The target is a DUF4468 domain-containing protein from the Bacteroidota/Chlorobiota group, with the sequence: MKVFISLIIVFAGFQLMAQEEQPIVPVDPETGLIKFREVVDEKGTQNELFNRCIYWVNDFYANPTRVTTIRDYNSGRIEGKHNISIYTYTNDSAKKQAGTVDYVFNIELKHDKYRYTITDLKIHTKTRTPAEKWLNKNDPDYSPHWDEYLQQIADFFAEWSSSLKTKMKPEVKKTKDDW

The starting design is a 70-residue minibinder: STPKEEARRLLRQVARDYQRLARRGINLPSARAKIAIAQRLLDLPKPSPDEVASARHLLEEAGEIIRKAE

Predicted starting complex, target first:
Amino acid sequence: MKVFISLIIVFAGFQLMAQEEQPIVPVDPETGLIKFREVVDEKGTQNELFNRCIYWVNDFYANPTRVTTIRDYNSGRIEGKHNISIYTYTNDSAKKQAGTVDYVFNIELKHDKYRYTITDLKIHTKTRTPAEKWLNKNDPDYSPHWDEYLQQIADFFAEWSSSLKTKMKPEVKKTKDDW
Amino acid sequence: STPKEEARRLLRQVARDYQRLARRGINLPSARAKIAIAQRLLDLPKPSPDEVASARHLLEEAGEIIRKAE
């Protein structure tokens, strides 16, 4: 518990002073809004990456034509909208739906890279409440269940981005011609 | 034993398993977050049966993440 723990405590202290509590989901510090974003290096022309991304959309979503609102091949841009079911558990171990969250995604494709951005998270309520409400621990309705819901959002987009990255990899072509 | 006692036992087990991997430099942020949320639910003054059930499920998910990383 000496030098290593002291270094960890000091290092954690510097991180904590700059990042006092890490939110469960990424938050844009300029707007306070939930925002998942990553630039991914991946081999391919803009057109090749666009085509792989369309394949991913078609594989990931049950109704892909309904999901995508923009498919701009020339600029390399895809926009879509979908939702996430949020669950909780009851004392009888039954899984029950606690809510539904709408989201918007944008994928921009360029030579040898792409960027996804996920924003505009809205809770399915009459007023389409921003999901950022769940970040407010001072809300009079706050409950640790809200952190449970945010963690499900984080888990979903971890799977979302992982599946995207897998499908965006170049296919291994069968080029073996045996005469 | 009660569901709350079972969930607290699971919390201790999963937290120990997490710390064992963390000491080896294997950091699992999702598992850590789920453990933290479960602890907050169980540390409520009188957690409801649903709050206890949610905590148990989070710990089961964290345990799964830890098992896959071992």

The site has two main parts. Binder helix 2 lies against a helical stretch of the target that presents Pro144, His145, Asp147, Glu148, Gln151 and Asp155. Binder helix 3 also reaches the strand and loop residues from target Thr88 to Ser93.

Each candidate makes one mutation in the parent sequence, the best design up to that point. All structures and outcomes are computed predictions, untested by experiment.

## Candidate 1: Asp50

The first mutation is aspartate 50 to asparagine, in binder helix 3. The aspartate rests against target Thr90 and hydrogen-bonds to the backbone of Asn91. Predicted binding is far weaker. The binder adopts a different pose, with Asn50 touching target Phe36 and bonding to the backbone of Ala154. Because the two side chains are similar in shape, the charge may help favor the original arrangement.

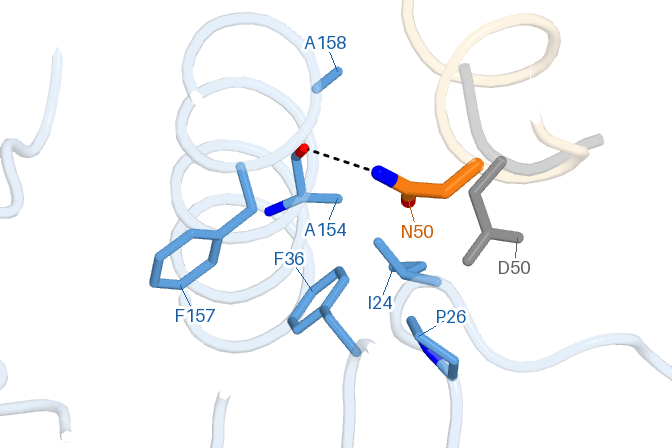
Aspartate 50 (gray) to asparagine (orange), with the old binder laid onto the new pose and target residues including Phe36 and Ala154 in blue. In every panel, a dashed line is a polar contact in that particular model; the text counts only contacts that most of the models share.

## Candidate 2: Ile37

In helix 2, isoleucine 37 to phenylalanine replaces a side chain that sits among target Ile24, Asp147 and Gln151. The predicted effect is strongly negative. No reliable bound arrangement emerges, perhaps because the rigid ring is too large for this space.

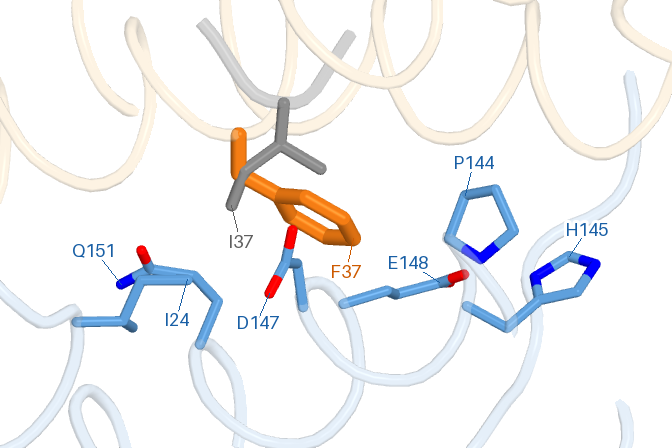
Isoleucine 37 to phenylalanine, with target Ile24, Asp147, Glu148 and Gln151.

## Candidate 3: Lys34

Lysine 34 to isoleucine alters a helix 2 residue that lies along target Gln151 and forms a salt bridge with Asp155. The modelled interface deteriorates sharply, and the binder's placement becomes uncertain. Isoleucine offers hydrocarbon for packing but no charge, so the missing salt bridge is a likely cause.

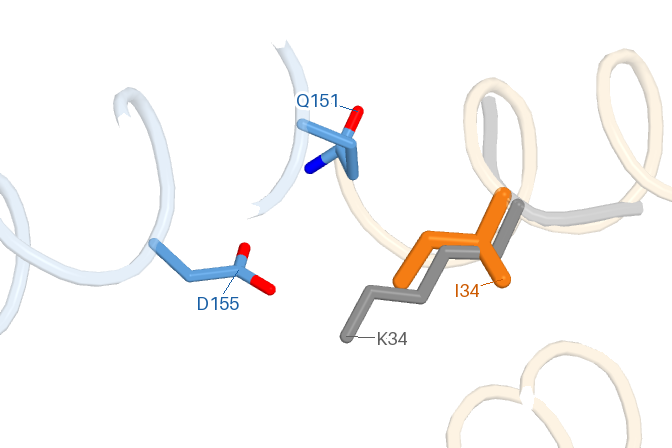
Lysine 34 to isoleucine, overlaid on the parent's pose beside target Gln151 and Asp155.

## Candidate 4: Glu51

Binder Glu51, in helix 3, touches target His145. Changing glutamate 51 to glutamine is predicted to weaken binding greatly. The complex can no longer be modelled with confidence. Glutamine keeps the length of glutamate, which suggests that the negative charge matters.

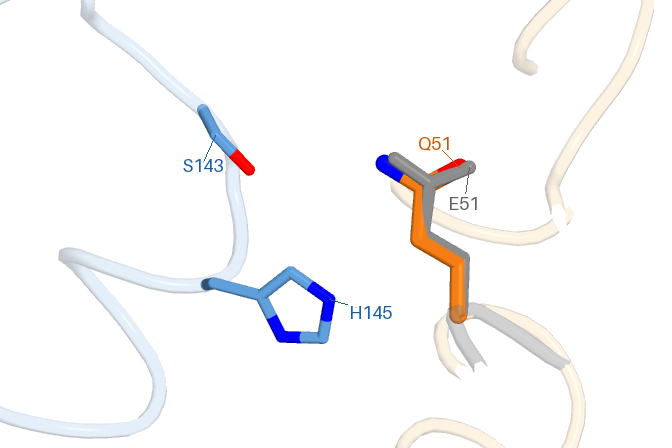
Glutamate 51 to glutamine, overlaid on the parent's pose with target Ser143 and His145.

## Candidate 5: Lys34

Lysine 34 to alanine leaves a methyl group in place of the chain that meets target Gln151 and Asp155. Predicted binding is much weaker, with no dependable pose. Alanine suits helices well, so the lost reach and charge are more plausible causes than a disturbed helix.

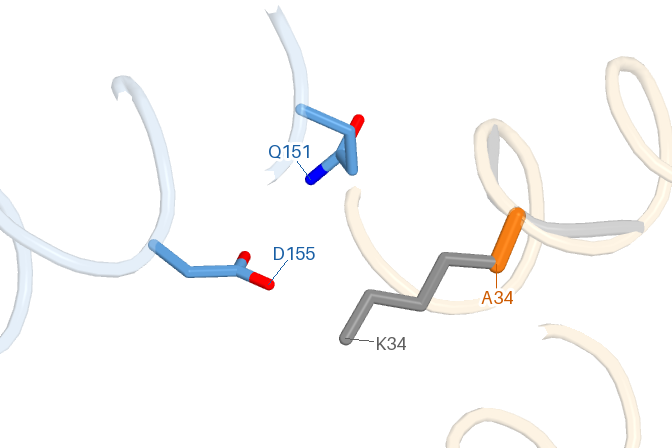
Lysine 34 to alanine, superimposed on the parent's pose near target Gln151 and Asp155.

## Candidate 6: Lys34

Lysine 34 to threonine puts a small polar residue at the same contact with target Gln151 and Asp155. The predicted effect is again strongly negative, and the docking is unresolved. Hydrophobic, small and polar replacements all fare alike, consistent with a need for a long, positive side chain.

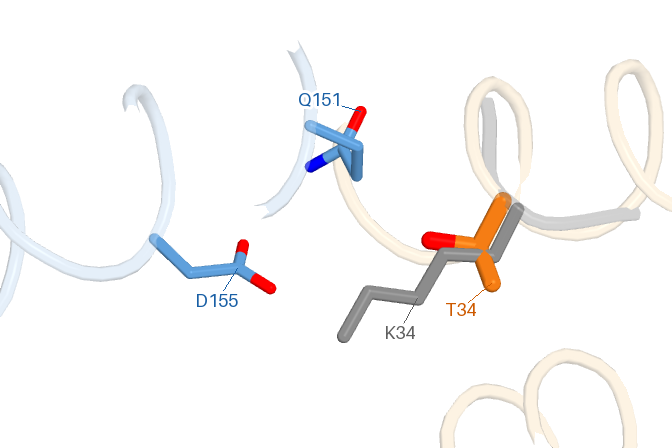
Lysine 34 to threonine, laid onto the parent's pose with target Gln151 and Asp155.

## Candidate 7: Arg40

The mutation is arginine 40 to lysine, in helix 2. The arginine touches target Pro144 and forms a salt bridge with Asp147, while lying near the like charge of Lys137. The modelled interface improves, and this candidate becomes the parent sequence. Binder Lys40 keeps all the same relationships, so the contacts alone do not explain the gain. Its more compact charged group may fit more easily.

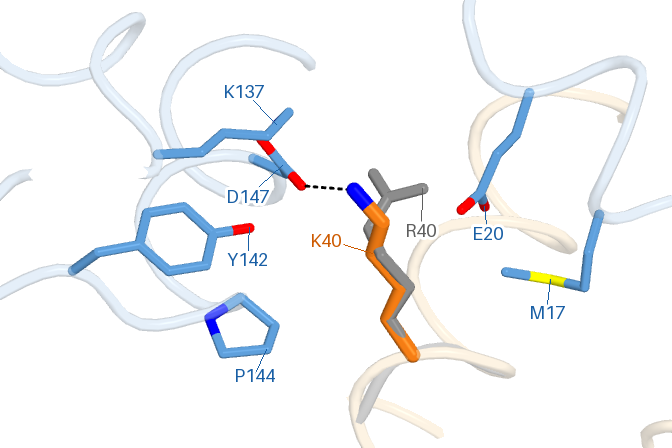
Arginine 40 to lysine, with the old binder laid onto the new pose near target Lys137, Pro144 and Asp147.

## Candidate 8: Arg32

Arginine 32 to alanine shortens a helix 2 residue that touches target Gln19 and hydrogen-bonds to its backbone. Predicted binding is about the same, and the parent sequence is retained. The alanine makes no lasting target contact, and binder Ile37 loses touch with target Ile24. The arginine's interactions appear dispensable.

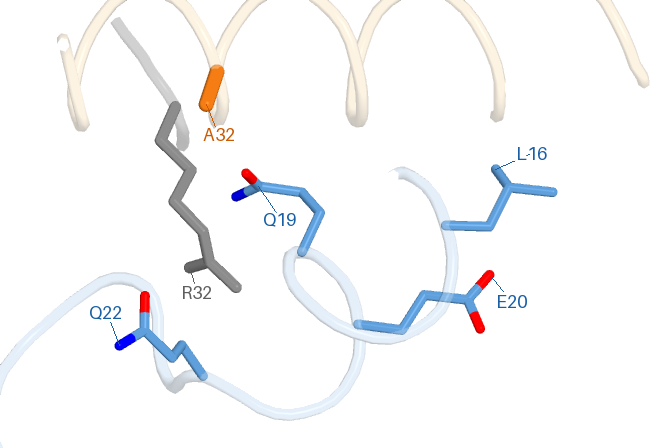
Arginine 32 to alanine, with target Leu16, Gln19, Glu20 and Gln22.

## Candidate 9: Leu44

Binder Leu44, in the loop after helix 2, leans on target Pro144. With leucine 44 to tyrosine, the modelled interface deteriorates greatly. The tyrosine still meets that proline, and binder Glu51 now does too, but binder Lys40 no longer does. Binder Ser30 and Ile37 also lose their contacts with target Asp155 and Glu148, respectively. The larger ring probably shifts helix 2 on the site.

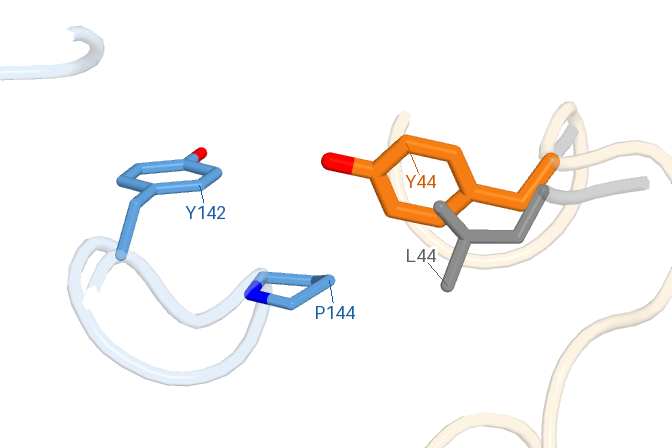
Leucine 44 to tyrosine, with target Tyr142 and Pro144.

## Candidate 10: Ala36

Alanine 36 to arginine lengthens a helix 2 residue that only grazes target Met17. The predicted effect is roughly neutral, so the mutation is not kept. The arginine lies against that methionine, while binder Ile37 parts from target Glu148. The two changes may offset each other.

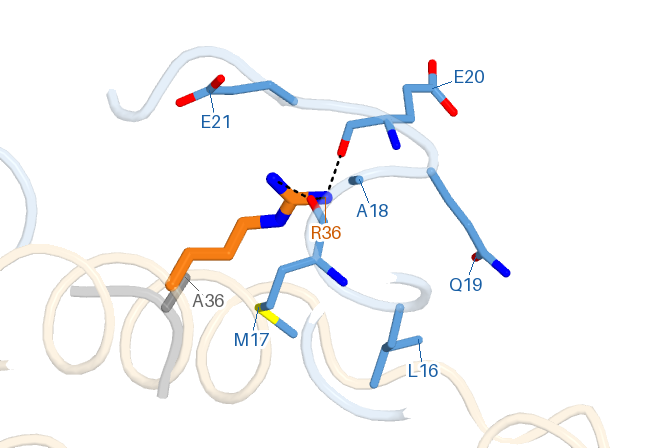
Alanine 36 to arginine, with the target segment from Leu16 to Glu21.

## Candidate 11: Ala53

In helix 3, binder Ala53 sits against target Tyr89. Alanine 53 to threonine is predicted to weaken binding. The threonine instead contacts target Thr90 and Asn91, hydrogen-bonding to the latter's backbone. The new bond may not repay the lost aromatic contact or the cost of a beta-branched residue in a helix.

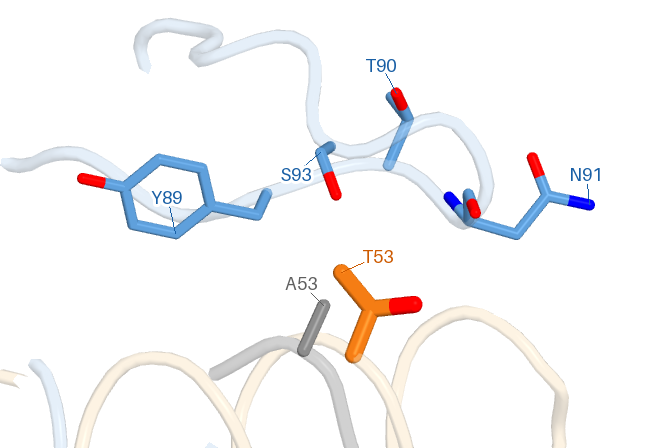
Alanine 53 to threonine, with target Tyr89, Thr90, Asn91 and Ser93.

## Candidate 12: Pro49

Proline 49 to aspartate changes the start of helix 3, where the proline touches target Asn91. Predicted binding is essentially unchanged, and the proline stays. The aspartate keeps that contact, but binder Asp50 loses its own with target Thr90 and Asn91. Their loss is tolerated here, so it probably does not by itself explain candidate 1.

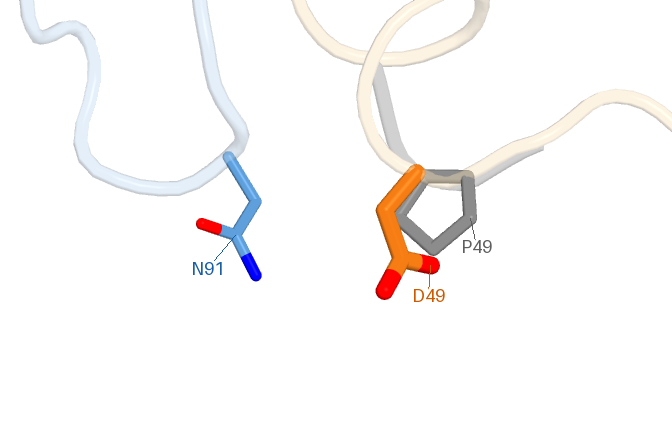
Proline 49 to aspartate, beside target Asn91.

## Candidate 13: Glu51

Glutamate 51 to threonine places a short, branched residue where the binder meets target His145. The predicted effect is large and negative. As with glutamine, the binder finds no well-defined position. Both replacements are neutral, which again points to charge as the likely requirement.

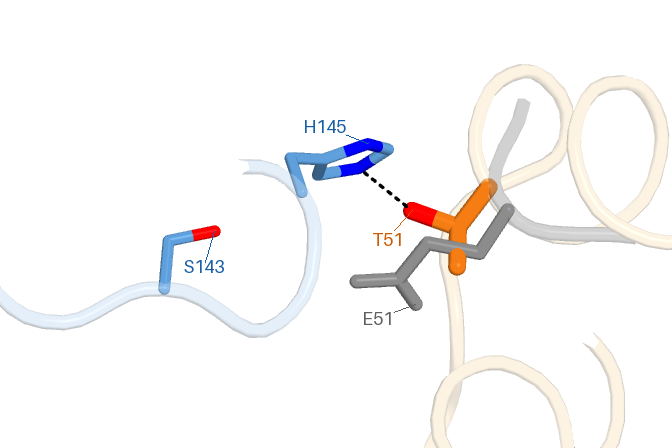
Glutamate 51 to threonine, with target Ser143 and His145.

## Candidate 14: Ile37

Isoleucine 37 to phenylalanine recurs, now in the parent sequence carrying Lys40. Here the isoleucine contacts target Ile24, Asp147, Glu148 and Gln151. Predicted binding is far weaker, and the pose is once more uncertain. The same result in two backgrounds supports the idea that the ring does not fit.

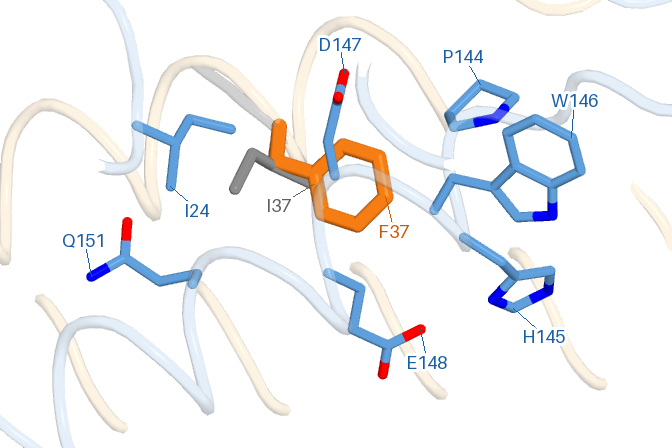
Isoleucine 37 to phenylalanine, overlaid on the parent's pose among target Ile24, Asp147, Glu148 and Gln151.

## Candidate 15: Leu41

Leucine 41 to phenylalanine enlarges a helix 2 residue that touches target Pro144. Predicted binding is far stronger, and this candidate becomes the parent sequence. The ring spans target Pro144, His145 and Glu148, and binder Lys40 gains a salt bridge with target Glu21. Binder Glu51 and Ala53 give up their contacts with target His145 and Tyr89, respectively. Aromatic faces pair well with proline and histidine rings, so the broader packing, together with the new salt bridge, probably outweighs those losses.

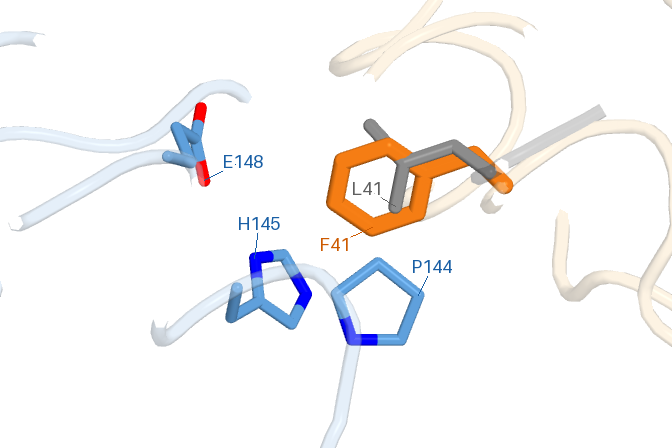
Leucine 41 to phenylalanine, with target Pro144, His145 and Glu148.

## Candidate 16: Pro49

Proline 49 to glutamate introduces a flexible acid at the binder's contact with target Asn91. The modelled interface is about as good as before, and the parent sequence stands. The glutamate only brushes the asparagine, suggesting that this contact contributes little.

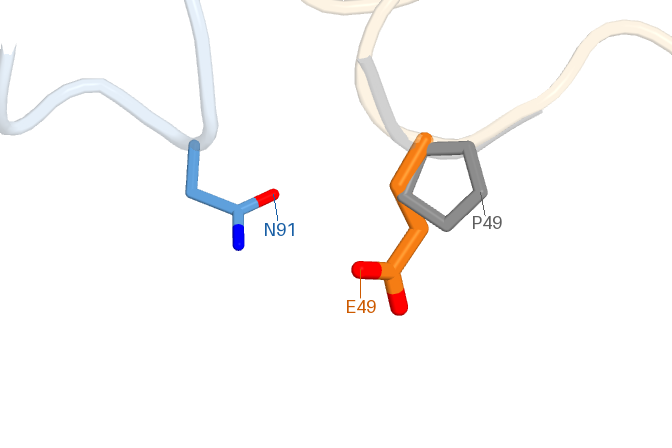
Proline 49 to glutamate, beside target Asn91.

## Candidate 17: Arg12

Arginine 12 to methionine alters a helix 1 residue that has no persistent contact with the target. The predicted effect is negligible, and the mutation is not carried forward. The methionine also stays out of the interface, which probably accounts for the result.

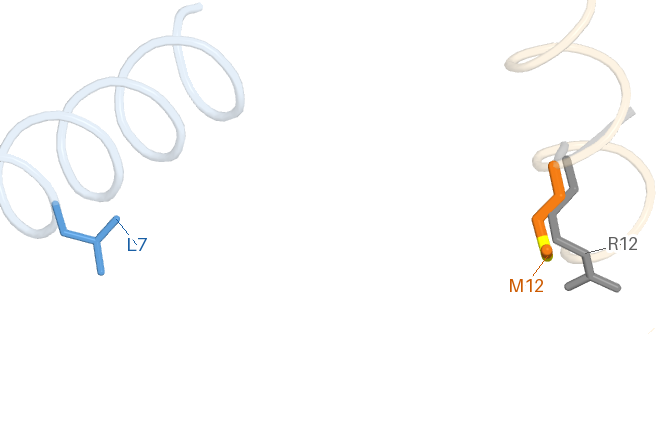
Arginine 12 to methionine, with target Leu7.

## The resulting design

The best design is candidate 15, which combines arginine 40 to lysine with leucine 41 to phenylalanine. Its interface is modelled with confidence, and its predicted binding is far stronger than that of the starting design.

Its sequence is: STPKEEARRLLRQVARDYQRLARRGINLPSARAKIAIAQKFLDLPKPSPDEVASARHLLEEAGEIIRKAE

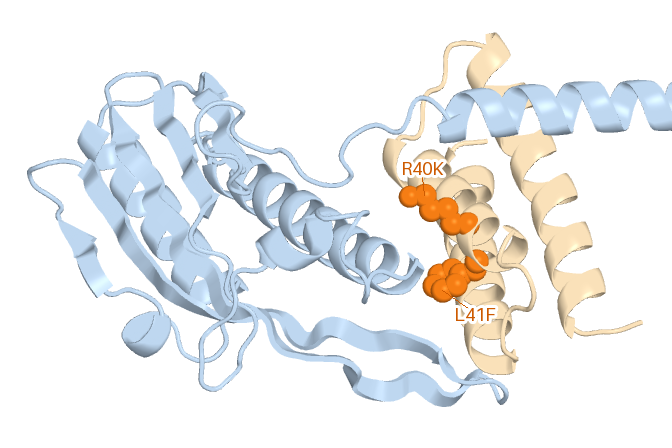
The whole final complex, with the target pale blue, the binder pale orange, and binder Lys40 and Phe41 as orange spheres.

The predictions favor a binder whose helix 2 combines positive charges with closely fitted hydrophobic residues. Position 34 calls for a long, positive side chain to reach target Asp155. At position 40, lysine is preferred to arginine, and it pairs with target Glu21 and Asp147 in the final model. Isoleucine suits position 37, among target Ile24, Asp147 and Gln151, while phenylalanine at 41 covers target Pro144, His145 and Glu148, with binder Leu44 alongside.

On helix 3, the predictions favor acidic residues at 50 and 51, although the final contacts do not explain the latter, and a small alanine at 53. Binder Ser54, Arg56 and His57 hydrogen-bond to target Thr88, Ser93 and Tyr89, respectively, as binder Ser30 on helix 2 does to target Asp155, but no mutation tests their importance. Binder positions 12, 32, 36 and 49 tolerate the replacements tried.

The changes to avoid are neutral residues at binder positions 34, 50 and 51, threonine at 53, phenylalanine at 37 and tyrosine at 44. Among the positions tested, aromatic bulk is predicted to help only at 41, where the target appears to offer a surface broad enough for the ring.